# Antibody Fv design against a Hymenobacter DUF5034 domain-containing protein

Target sequence: MDHTPMNHTRKMLLLGGLLLGLPACNDCGPFKQQYIDVNEARVLTERHRPGTSVVVVGAGETVAATELRLQLLLLGPAYSAVSERAGGFAAVACEPADPQYTETVDSLRVSSRYSFDATHPAGTSLNDLIQTDNGMSSLTDLLRTPQPVGRIRNERLRLAQAPASAGPQQFRVRVHLTNGEVYIVETPVLNVTP

Starting Fv, numbered sequentially along each chain: VH: EVQLQQSGAELVRPGALVKLSCKASGFTITGFKMHWVKQRPEQGLELIGWILPIDGETIYDPKFQDKASITADTSSNTAYLQLSSLTSEDTAVYYCARTFYRSLNYWGQGTTLTVSS VL: DIKMTQSPSSMSASLGESVTITCKASRDIKKFLSWYQQKPWKSPKTLIYYADKLMDGVPSRFSGSGSGQDYSLTISSLESDDTATYYCLQGYTDPWTFGSGTKLELK

The predicted pose of the binder on its target:
């Protein structure tokens, strides 16, 4: 079964900064602050090998557990409000501040449709063996506390250990926001090797 | 109108098992963490744990890990609290509550459990 | 676990007065603190979430404030209906934990 990448057509629309009242860019404010309201999640499966370009892998492809990354994306339309940022120190062209994310991730759960190992049967949480790409802690430890969407929105996740044997994996990521919104996305079925 | 309707009072003997229910109306429990809270006489509120019914994830306070089992039935829009190996320390009122923004925004009326020999 | 230290444990005040109840968390809880009112033999009622946001239908004489580890609930212009026990709850990390409660009585 093939589906369009998402059943939604909303795109994150980041409006560029408008320069208002601009003699010599010394009057660079106020800019309209951009905010993102999450309405979509995606997950990409990537192969990461030292010294090579990152490749997105698709259904039926083989990837070693140590090379696999799940790139989480939390997306939504941008909207504007007036920022109290003083202009000040802009050069020839002023720039608006980066978009802000006002929402908070309540929890995030990664599972697989297939058994991963003896302690992670199909459908159960894999959070204790999923780490952020920096490797500081497991996903379980990170999400013991709520996390701002901005911290999570494009996080790459890696496996801290390999599956018990080579075989199919289809990861399911559930994102639950503190406002009650739930997003569930699944990867293609991949052949993941130890 | 959002409501959480809990099952009626229970009088049980030590060592028994009991299952309390919390039926929601006015919303679908599937996407909301549903908490259970214990209040013993002359004591404050203790949070037992929660379930997120969409995928069945549960979390328990460690002191209830071997005492309580929280489940949900999305087809009946009902959350459950099962308590095992009952003792007099389990005599309390038990509340269910719905989560919003990491707070409890709707509460059931409470179920009184009395464990008496 | 995060310990919530609520004070005072009880207080008396007169109609029309303003009172403040405090909760101190053992760690920074990032404003994930809520306040509840419980009358005898009734279930708790939610007053405040996210430290300072008023639940719909709660009178504006109730207000919350605080950040980091230190939070307070203020009830201005006390009414007879405010006689109750008040609890704070941290919702920052599991397991969530309640304060021990503050019993408010009118003189």
């Amino acid at each position: 079964m093939d589906h369009t990448p998402m059943n939604h057509t909303r795109k994150m629309l980041l409006l560029g900064g408008l320069l208002l009242g601009l003699p010599a860019c010394n009057d660079c404010g106020p800019f309209k602050q951009q905010y993102i309201d999450v309405n979509e999640a995606r997950v990409l499966t990537e192969r990461h090998r030292p010294g090579t370009s990152v490749v997105v892998v698709g259904a039926g492809e083989t990837v070693a557990a140590t090379e696999l990354r799940l790139q989480l994306l939390l997306l939504g339309p941008a909207y504007s409000a007036v920022s109290e940022r003083a202009g000040g120190f802009a050069a020839v062209a002023c720039e608006p501040a980066d978009p802000q994310y006002t929402e908070t991730v309540d929890s995030l759960r990664v599972s697989s449709r297939y058994s991963f190992d003896a302690t992670h049967p199909a459908g159960t949480s894999l959070n204790d063996l999923i780490q952020t790409d920096n490797g500081m802690s497991s996903l379980t430890d990170l999400l013991r506390t709520p996390q701002p969407v901005g911290r999570i929105r494009n996080e790459r996740l890696r496996l801290a250990q390999a599956p018990a044997s080579a075989g199919p994996q289809q990861f399911r990521v559930r994102v639950h926001l503190t406002n009650g919104e739930v997003y569930i996305v699944e990867t293609p079925v991949l052949n993941v090797t130890p | 109108e959002v409501q959480l309707q809990q099952s009626g009072a229970e009088l049980v003997r030590p060592g028994a098992l009991v299952k309390l229910s919390c039926k929601a109306s006015g919303f679908t429990i599937t996407g909301f963490k549903m908490h259970w809270v214990k209040q013993r006489p002359e004591q404050g509120l203790e949070l037992i744990g929660w379930i997120l019914p969409i995928d069945g994830e549960t979390i328990y306070d460690p002191k209830f890990q071997d005492k309580a089992s929280i489940t949900a039935d999305t087809s009946s829009n009902t959350a459950y609290l099962q308590l095992s190996s009952l003792t007099s320390e389990d005599t309390a009122v038990y509340y269910c509550a719905r989560t919003f923004y990491r707070s409890l925004n709707y509460w059931g009326q409470g179920t009184t459990l009395t464990v008496s020999s | 676990d995060i310990k919530m230290t609520q004070s005072p444990s009880s207080m008396s005040a007169s109609l029309g007065e303003s009172v403040t109840i405090t909760c101190k968390a053992s760690r920074d809880i990032k404003k994930f603190l809520s306040w509840y009112q419980q009358k005898p033999w009734k279930s708790p009622k939610t007053l405040i979430y996210y430290a300072d946001k008023l639940m719909d239908g709660v009178p504006s004489r109730f207000s919350g404030s605080g950040s980091g580890q230190d939070y307070s609930l203020t009830i201005s212009s006390l009414e007879s209906d405010d006689t109750a026990t008040y609890y704070c709850l941290q919702g920052y990390t599991d397991p969530w934990t309640f304060g021990s409660g503050t019993k408010l009585e009118l003189k």

Every structure here is a model, and whether a mutation strengthens, weakens or maintains binding is computed rather than measured.

## Round 1

VH Asp55Gln/Tyr101Ser gives a far poorer predicted binder than the starting design, which remains the incumbent. The variant has no reliable pose, so only the old contacts offer clues. In CDR-H2, VH Asp55 forms salt bridges with target Arg109 and Arg174, which neutral glutamine cannot reproduce. In CDR-H3, VH Tyr101 rests against target Thr178 and shares a backbone hydrogen bond with it. Serine could keep that bond but offers less surface. The lost charge is a plausible cause, though the mutations are not tested separately.

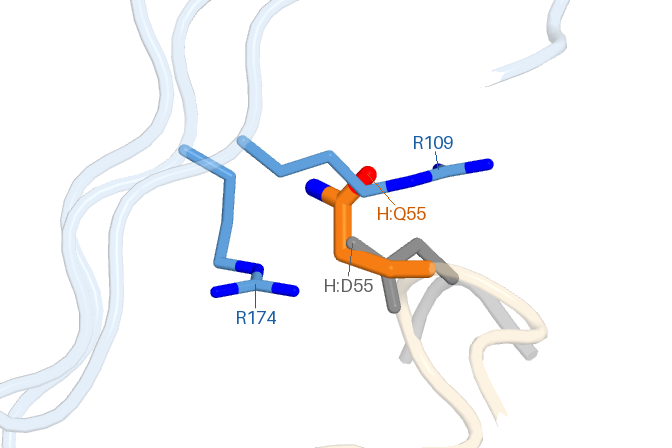
VH Asp55Gln, overlaid on the earlier pose near target Arg109 and Arg174, with the old side chain gray, the new one orange and target residues blue. Dashes in these pictures mark polar contacts in a single prediction; the text counts only contacts that most of the models share.

## Round 2

With VH Lys33Ile/Glu57Asp/Arg102Leu and VL Tyr92Phe, predicted affinity decreases sharply, and the model cannot place the Fv with confidence. In the incumbent, VH Lys33 (CDR-H1) and VH Arg102 (CDR-H3) both form salt bridges with target Asp106. Making both hydrophobic probably leaves that carboxylate without a partner. The other mutations are conservative: VH Glu57, paired with target Arg174, stays acidic, and VL Tyr92, against target Thr145 and Pro146, stays aromatic.

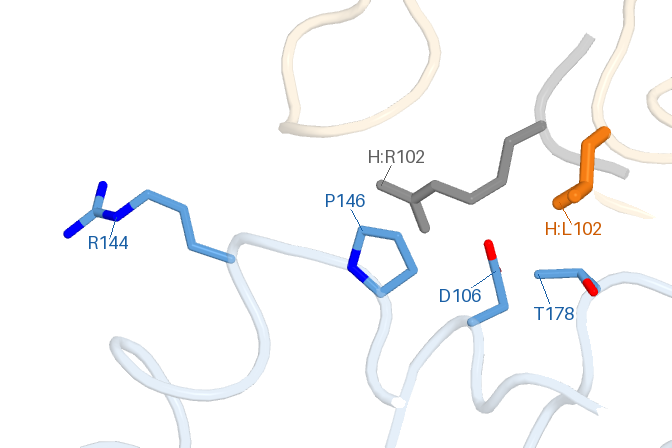
VH Arg102Leu, overlaid on the earlier pose near target Asp106, Arg144, Pro146 and Thr178.

## Round 3

VH Lys33Asn/Leu52Val underperforms badly in silico and yields no dependable pose. Asparagine lacks the charge and reach with which VH Lys33 engages target Asp106. Valine shortens VH Leu52, the CDR-H2 residue lying across target Arg174 and His176. Either loss could matter, and retaining VH Arg102 is not enough to offset the pair.

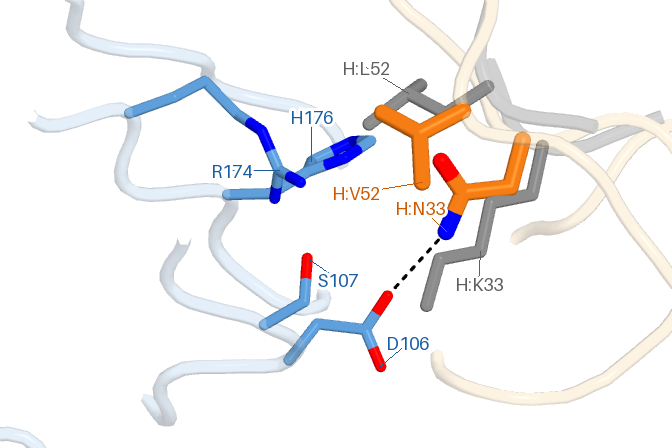
VH Lys33Asn/Leu52Val, shown with target Asp106, Ser107, Arg174 and His176.

## Round 4

VH Gly31Thr is expected to help, and the variant becomes the incumbent. The glycine in CDR-H1 offers only a hydrogen bond from its backbone to target His176. Threonine keeps this, adds a hydrogen bond to the backbone of target Gly180 and nestles against target Val182. A small side chain with both a hydroxyl and a methyl appears to suit this partly polar, partly hydrophobic strand surface, even though VH Arg102 slips away from target Thr178.

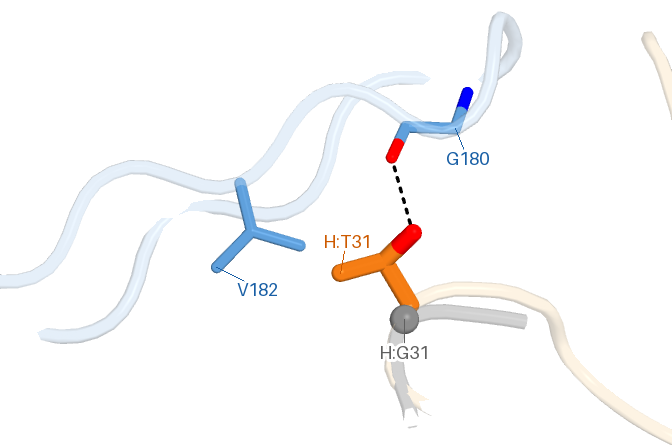
VH Gly31Thr beside target Gly180 and Val182.

## Round 5

VH Phe32Ser/Tyr101Asn/Arg102Leu with VL Thr93Ser outperforms the incumbent in silico and replaces it. VH Leu102 gives up the arginine's bonds to target Asp106 but sits against target Pro146 and Thr178, loop residues that offer nonpolar surface. VH Lys33 still serves Asp106 and now also bonds to its backbone, which may explain why leucine is tolerated here, unlike in round 2.

VH Asn101 keeps the backbone bond to target Thr178 without the tyrosine's packing. VL Ser93 loses the threonine's bond to the backbone of target Arg144, while neighbouring VL Asp94 gains one. VH Ser32 and Thr31 both lose contact with target Gly180, and VH Lys33 leaves target His176. With so many trades, no one mutation can take the credit.

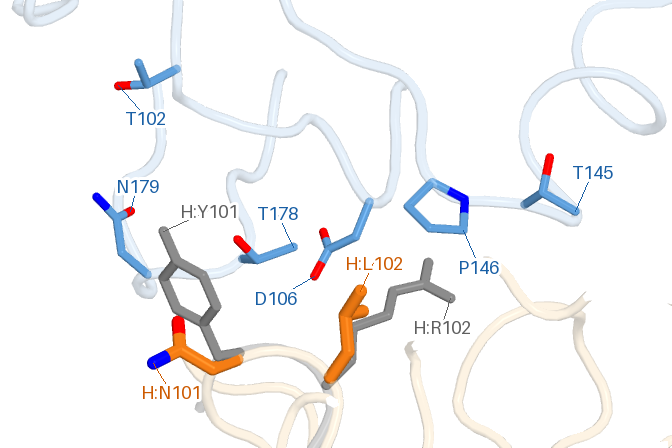
VH Arg102Leu/Tyr101Asn near target Asp106, Thr145, Pro146, Thr178 and Asn179.

## Round 6

Predicted affinity decreases steeply with VH Asn101Lys/Leu102Gly and VL Tyr92Phe. VH Lys101 preserves the backbone bond to target Thr178, VL Phe92 still covers target Thr145 and Pro146, and VH Lys33 regains contact with target His176. The visible loss is at VH 102, where glycine abandons target Pro146 and Thr178. That missing packing, perhaps with a floppier CDR-H3, is the likeliest cause.

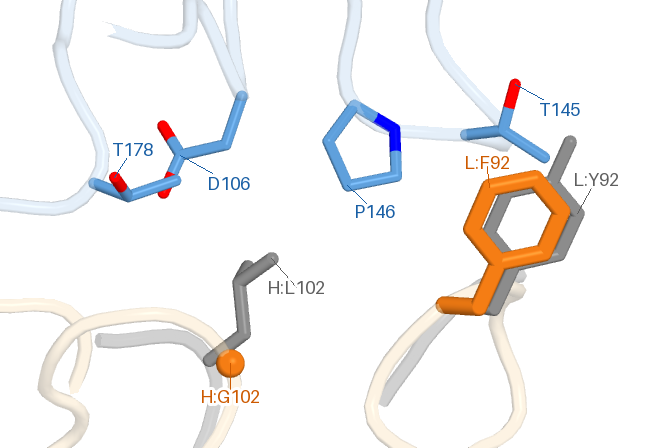
VL Tyr92Phe and VH Leu102Gly near target Asp106, Thr145, Pro146 and Thr178.

## Round 7

VH Phe100Gln with VL Tyr92Ile is expected to hurt considerably. VH Phe100 in CDR-H3 leans on target Asn179, whereas glutamine only grazes that loop. VL Ile92 in CDR-L3 holds target Thr145 but no longer reaches Pro146, and VL Phe32 in CDR-L1 loses the proline too. Aromatic faces stack well on proline rings and amides, so both replacements plausibly weaken the grip on these loops.

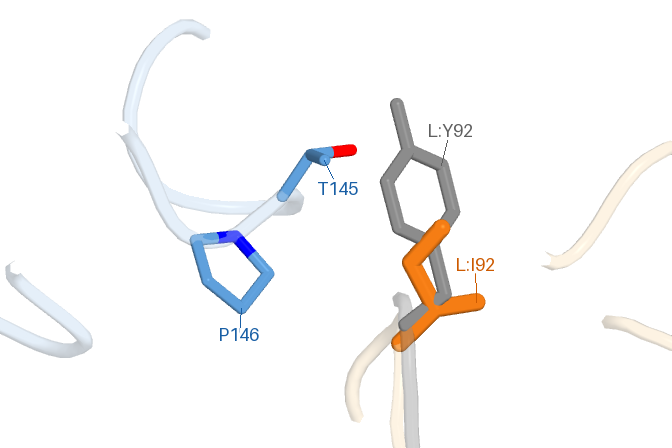
VL Tyr92Ile beside target Thr145 and Pro146.

## Round 8

VH Glu57Asp with VL Asp94Glu makes a better predicted binder, which takes over as incumbent. The shorter VH Asp57 keeps the salt bridge to target Arg174 and also settles against target Arg109. The longer VL Glu94 keeps the backbone-to-backbone bond with target Arg144, accepts a further bond from that arginine through its own backbone, and lies alongside it. VH Lys33 also fits more closely against target Asp106. Neither mutation changes charge, so the gain probably reflects fit.

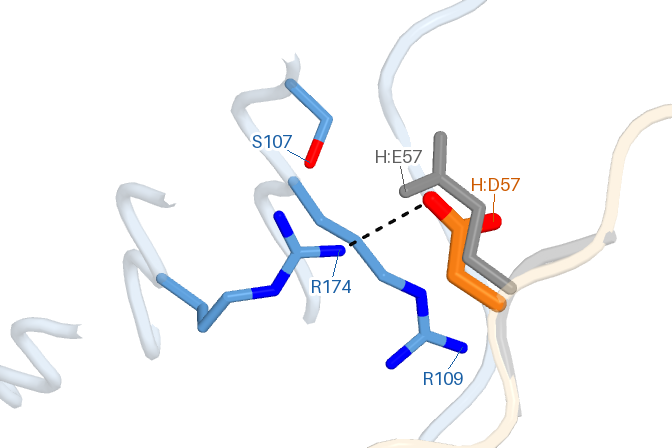
VH Glu57Asp near target Ser107, Arg109 and Arg174.

## Round 9

VH Lys33Ile, on its own, produces a far poorer predicted binder with no credible pose. In this incumbent the lysine is the only salt-bridge partner of target Asp106, and it also bonds to that residue's backbone. Isoleucine can do neither. The single mutation shows that this design depends on the lysine, most likely because covering the aspartate without a countercharge is costly.

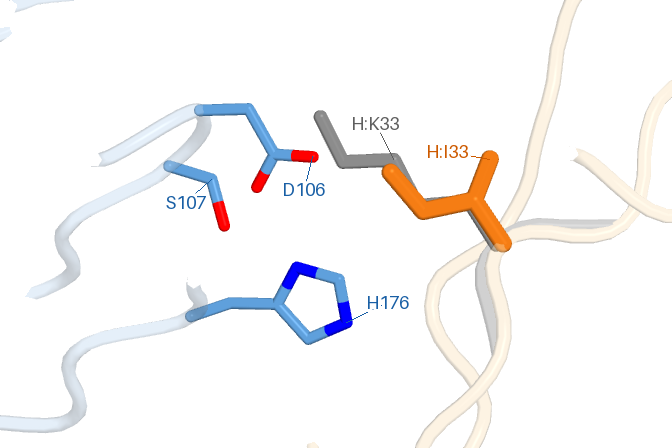
VH Lys33Ile, overlaid on the earlier pose near target Asp106, Ser107 and His176.

## Round 10

VH Lys33Val with VL Phe32Leu/Ser93Arg/Glu94Leu falls far short of the incumbent in silico, and its placement is uncertain. Target Asp106 again loses its salt-bridge partner, which alone could account for the result. The light chain also loses an aromatic ring on target Pro146 and swaps an acid for a base beside positively charged target Arg144, but those effects cannot be separated.

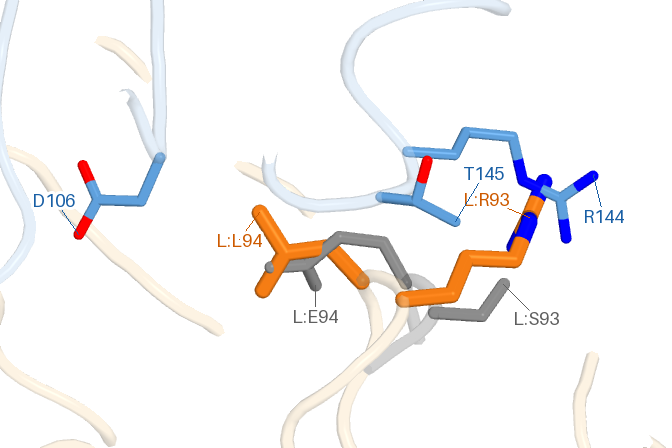
VL Ser93Arg/Glu94Leu, overlaid on the earlier pose near target Asp106, Arg144 and Thr145.

## Round 11

A large decrease in predicted affinity follows VH Asp55Ser/Phe100Met/Asn101Phe with VL Tyr92Ile. No trustworthy pose emerges. As in round 1, VH 55 loses the charge that pairs with target Arg109 and Arg174. As in round 7, the rings facing target Asn179 and Pro146 are gone. These overlaps suggest causes without isolating one, and the effect of VH Phe101 beside target Thr178 stays unknown.

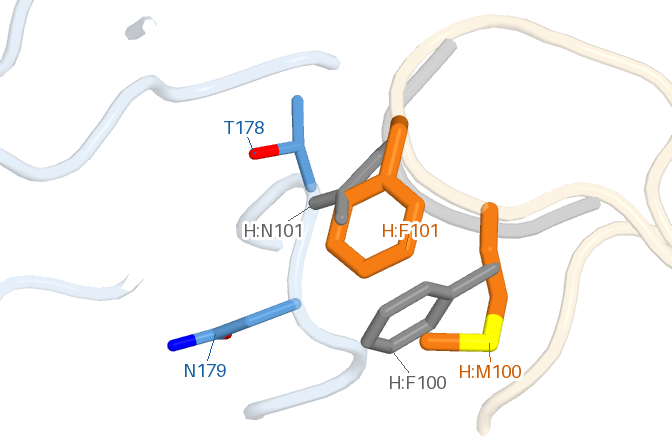
VH Asn101Phe/Phe100Met, overlaid on the earlier pose near target Thr178 and Asn179.

## Round 12

VH Thr31Gln/Asp55Glu with VL Phe32Tyr/Lys53Ala underperforms in silico. VH Gln31 keeps the contacts with target His176 and Val182 and restores the bond to the backbone of target Gly180. VH Glu55 retains its salt bridges to target Arg109 and Arg174 and adds one to Arg172. VL Tyr32 still meets target Pro146, and VL 53 in CDR-L2 has no lasting contact before or after. The contacts look richer and do not explain the decline.

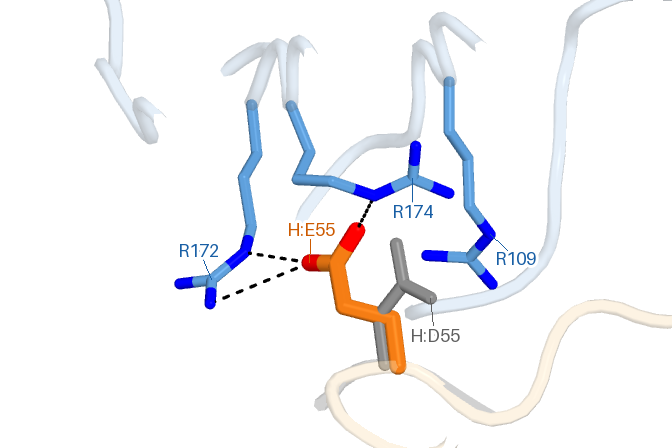
VH Asp55Glu among target Arg109, Arg172 and Arg174.

## Round 13

VH Ser32Arg/Lys33Ile/Gly56Ser is expected to hurt greatly, and the model finds no convincing pose. Neither VH Ser32 nor VH Gly56 steadily touches the target in the incumbent, so the evident loss is again the lysine's hold on target Asp106. An arginine next door at VH 32 does not rescue the design, suggesting that a nearby positive charge is not sufficient in itself.

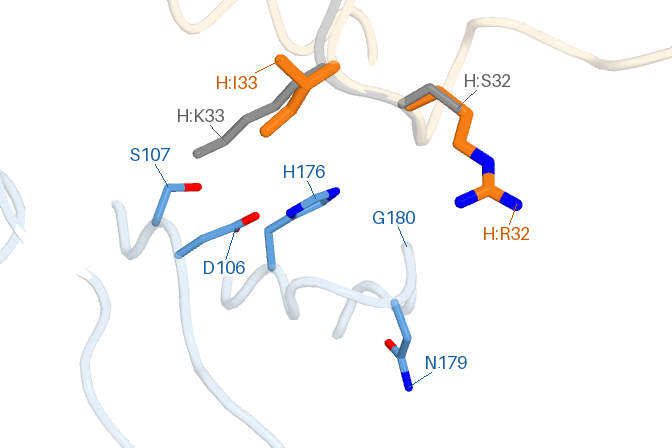
VH Lys33Ile/Ser32Arg, overlaid on the earlier pose near target Asp106, His176, Asn179 and Gly180.

## Round 14

VH Asp57Ser/Leu102Met with VL Tyr50Arg/Ser93Ala is a poorer predicted binder. VH Ser57 reduces the salt bridge with target Arg174 to a hydrogen bond and loses touch with target Arg109. VH Met102 preserves the packing against target Pro146 and Thr178 and extends to Asp106. VL 50 stays without steady contact, and VL 93 still only brushes the target. Losing an acid opposite the arginines is the most apparent explanation, though it is not isolated.

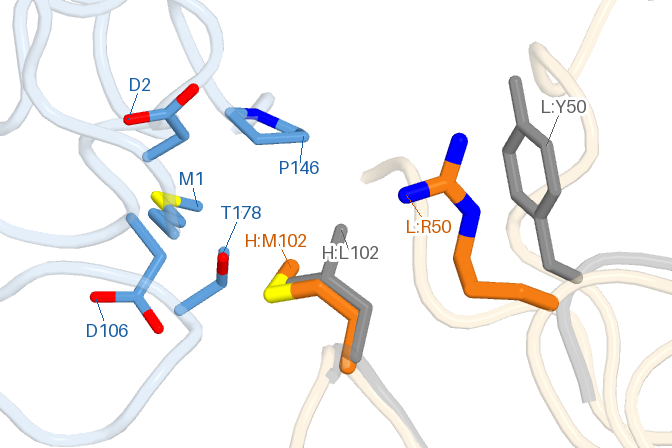
VH Leu102Met and VL Tyr50Arg, shown with target Met1, Asp2, Asp106, Pro146 and Thr178.

## Round 15

Predicted affinity increases with VH Lys33Ile/Thr99Arg and VL Ser93Leu, making this variant the incumbent. VH Thr99 in CDR-H3 has no steady target contact, but arginine there forms a salt bridge with target Asp106. It apparently takes over the lysine's job, which would explain why VH Ile33, now resting against target His176, is acceptable here and not in round 9. VL Leu93 fits against target Arg144 and Thr145, which serine only skims, and VH Asp57 gains a salt bridge to target Arg109. The share of the gain due to each mutation is unresolved.

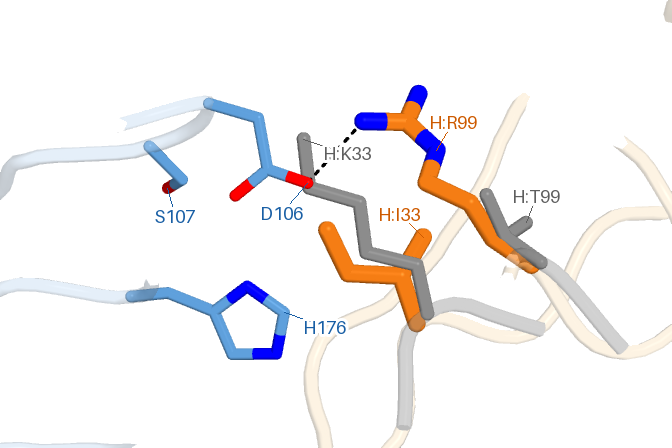
VH Lys33Ile/Thr99Arg near target Asp106, Ser107 and His176.

## The best design

The round 15 variant is the best overall, a far better predicted binder than the start, with a confidently modelled interface. It carries VH Gly31Thr/Phe32Ser/Lys33Ile/Glu57Asp/Thr99Arg/Tyr101Asn/Arg102Leu and VL Thr93Leu/Asp94Glu.

Final Fv: VH: EVQLQQSGAELVRPGALVKLSCKASGFTITTSIMHWVKQRPEQGLELIGWILPIDGDTIYDPKFQDKASITADTSSNTAYLQLSSLTSEDTAVYYCARRFNLSLNYWGQGTTLTVSS VL: DIKMTQSPSSMSASLGESVTITCKASRDIKKFLSWYQQKPWKSPKTLIYYADKLMDGVPSRFSGSGSGQDYSLTISSLESDDTATYYCLQGYLEPWTFGSGTKLELK

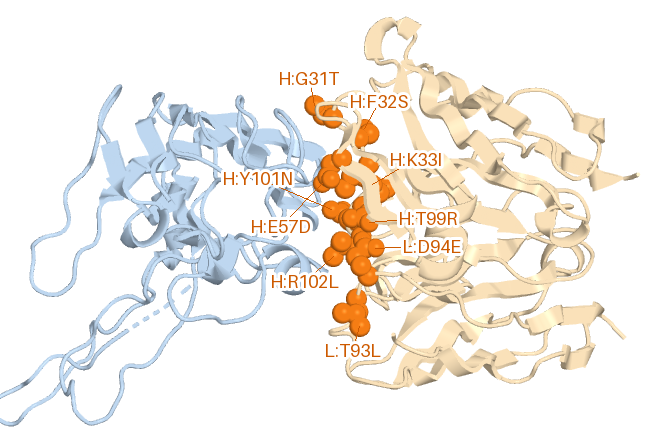
The final complex, with the target pale blue, the Fv pale orange and side chains that differ from the start as orange spheres.

## What the target wants

On the target's strands, the predictions favor matched charges. Target Asp106 needs a well-placed cation, supplied by VH Lys33 or VH Arg99, while target Arg109 and Arg174 favor aspartates at VH 55 and 57. Nearby, VH Thr31, Ile33, Leu52 and Ile54 provide compact packing over target His176, Val182 and Ile184.

On the target's loops, the predictions favor aromatic and hydrophobic cover: VL Phe32, VL Tyr92 and VH Leu102 around target Pro146, and VH Phe100 against target Asn179. VH 101 bonds to target Thr178 through its backbone and does not need a ring. Helical target Arg144 is met by VL Leu93, VL Glu94 and a salt bridge from framework VL Asp1.

The predictions argue against leaving target Asp106 unpaired, neutralizing the CDR-H2 acids, removing the rings at VH 100 and VL 92, or cutting VH 102 back to glycine, although most of this evidence comes from combined mutations. Extra contacts alone do not guarantee a better predicted binder.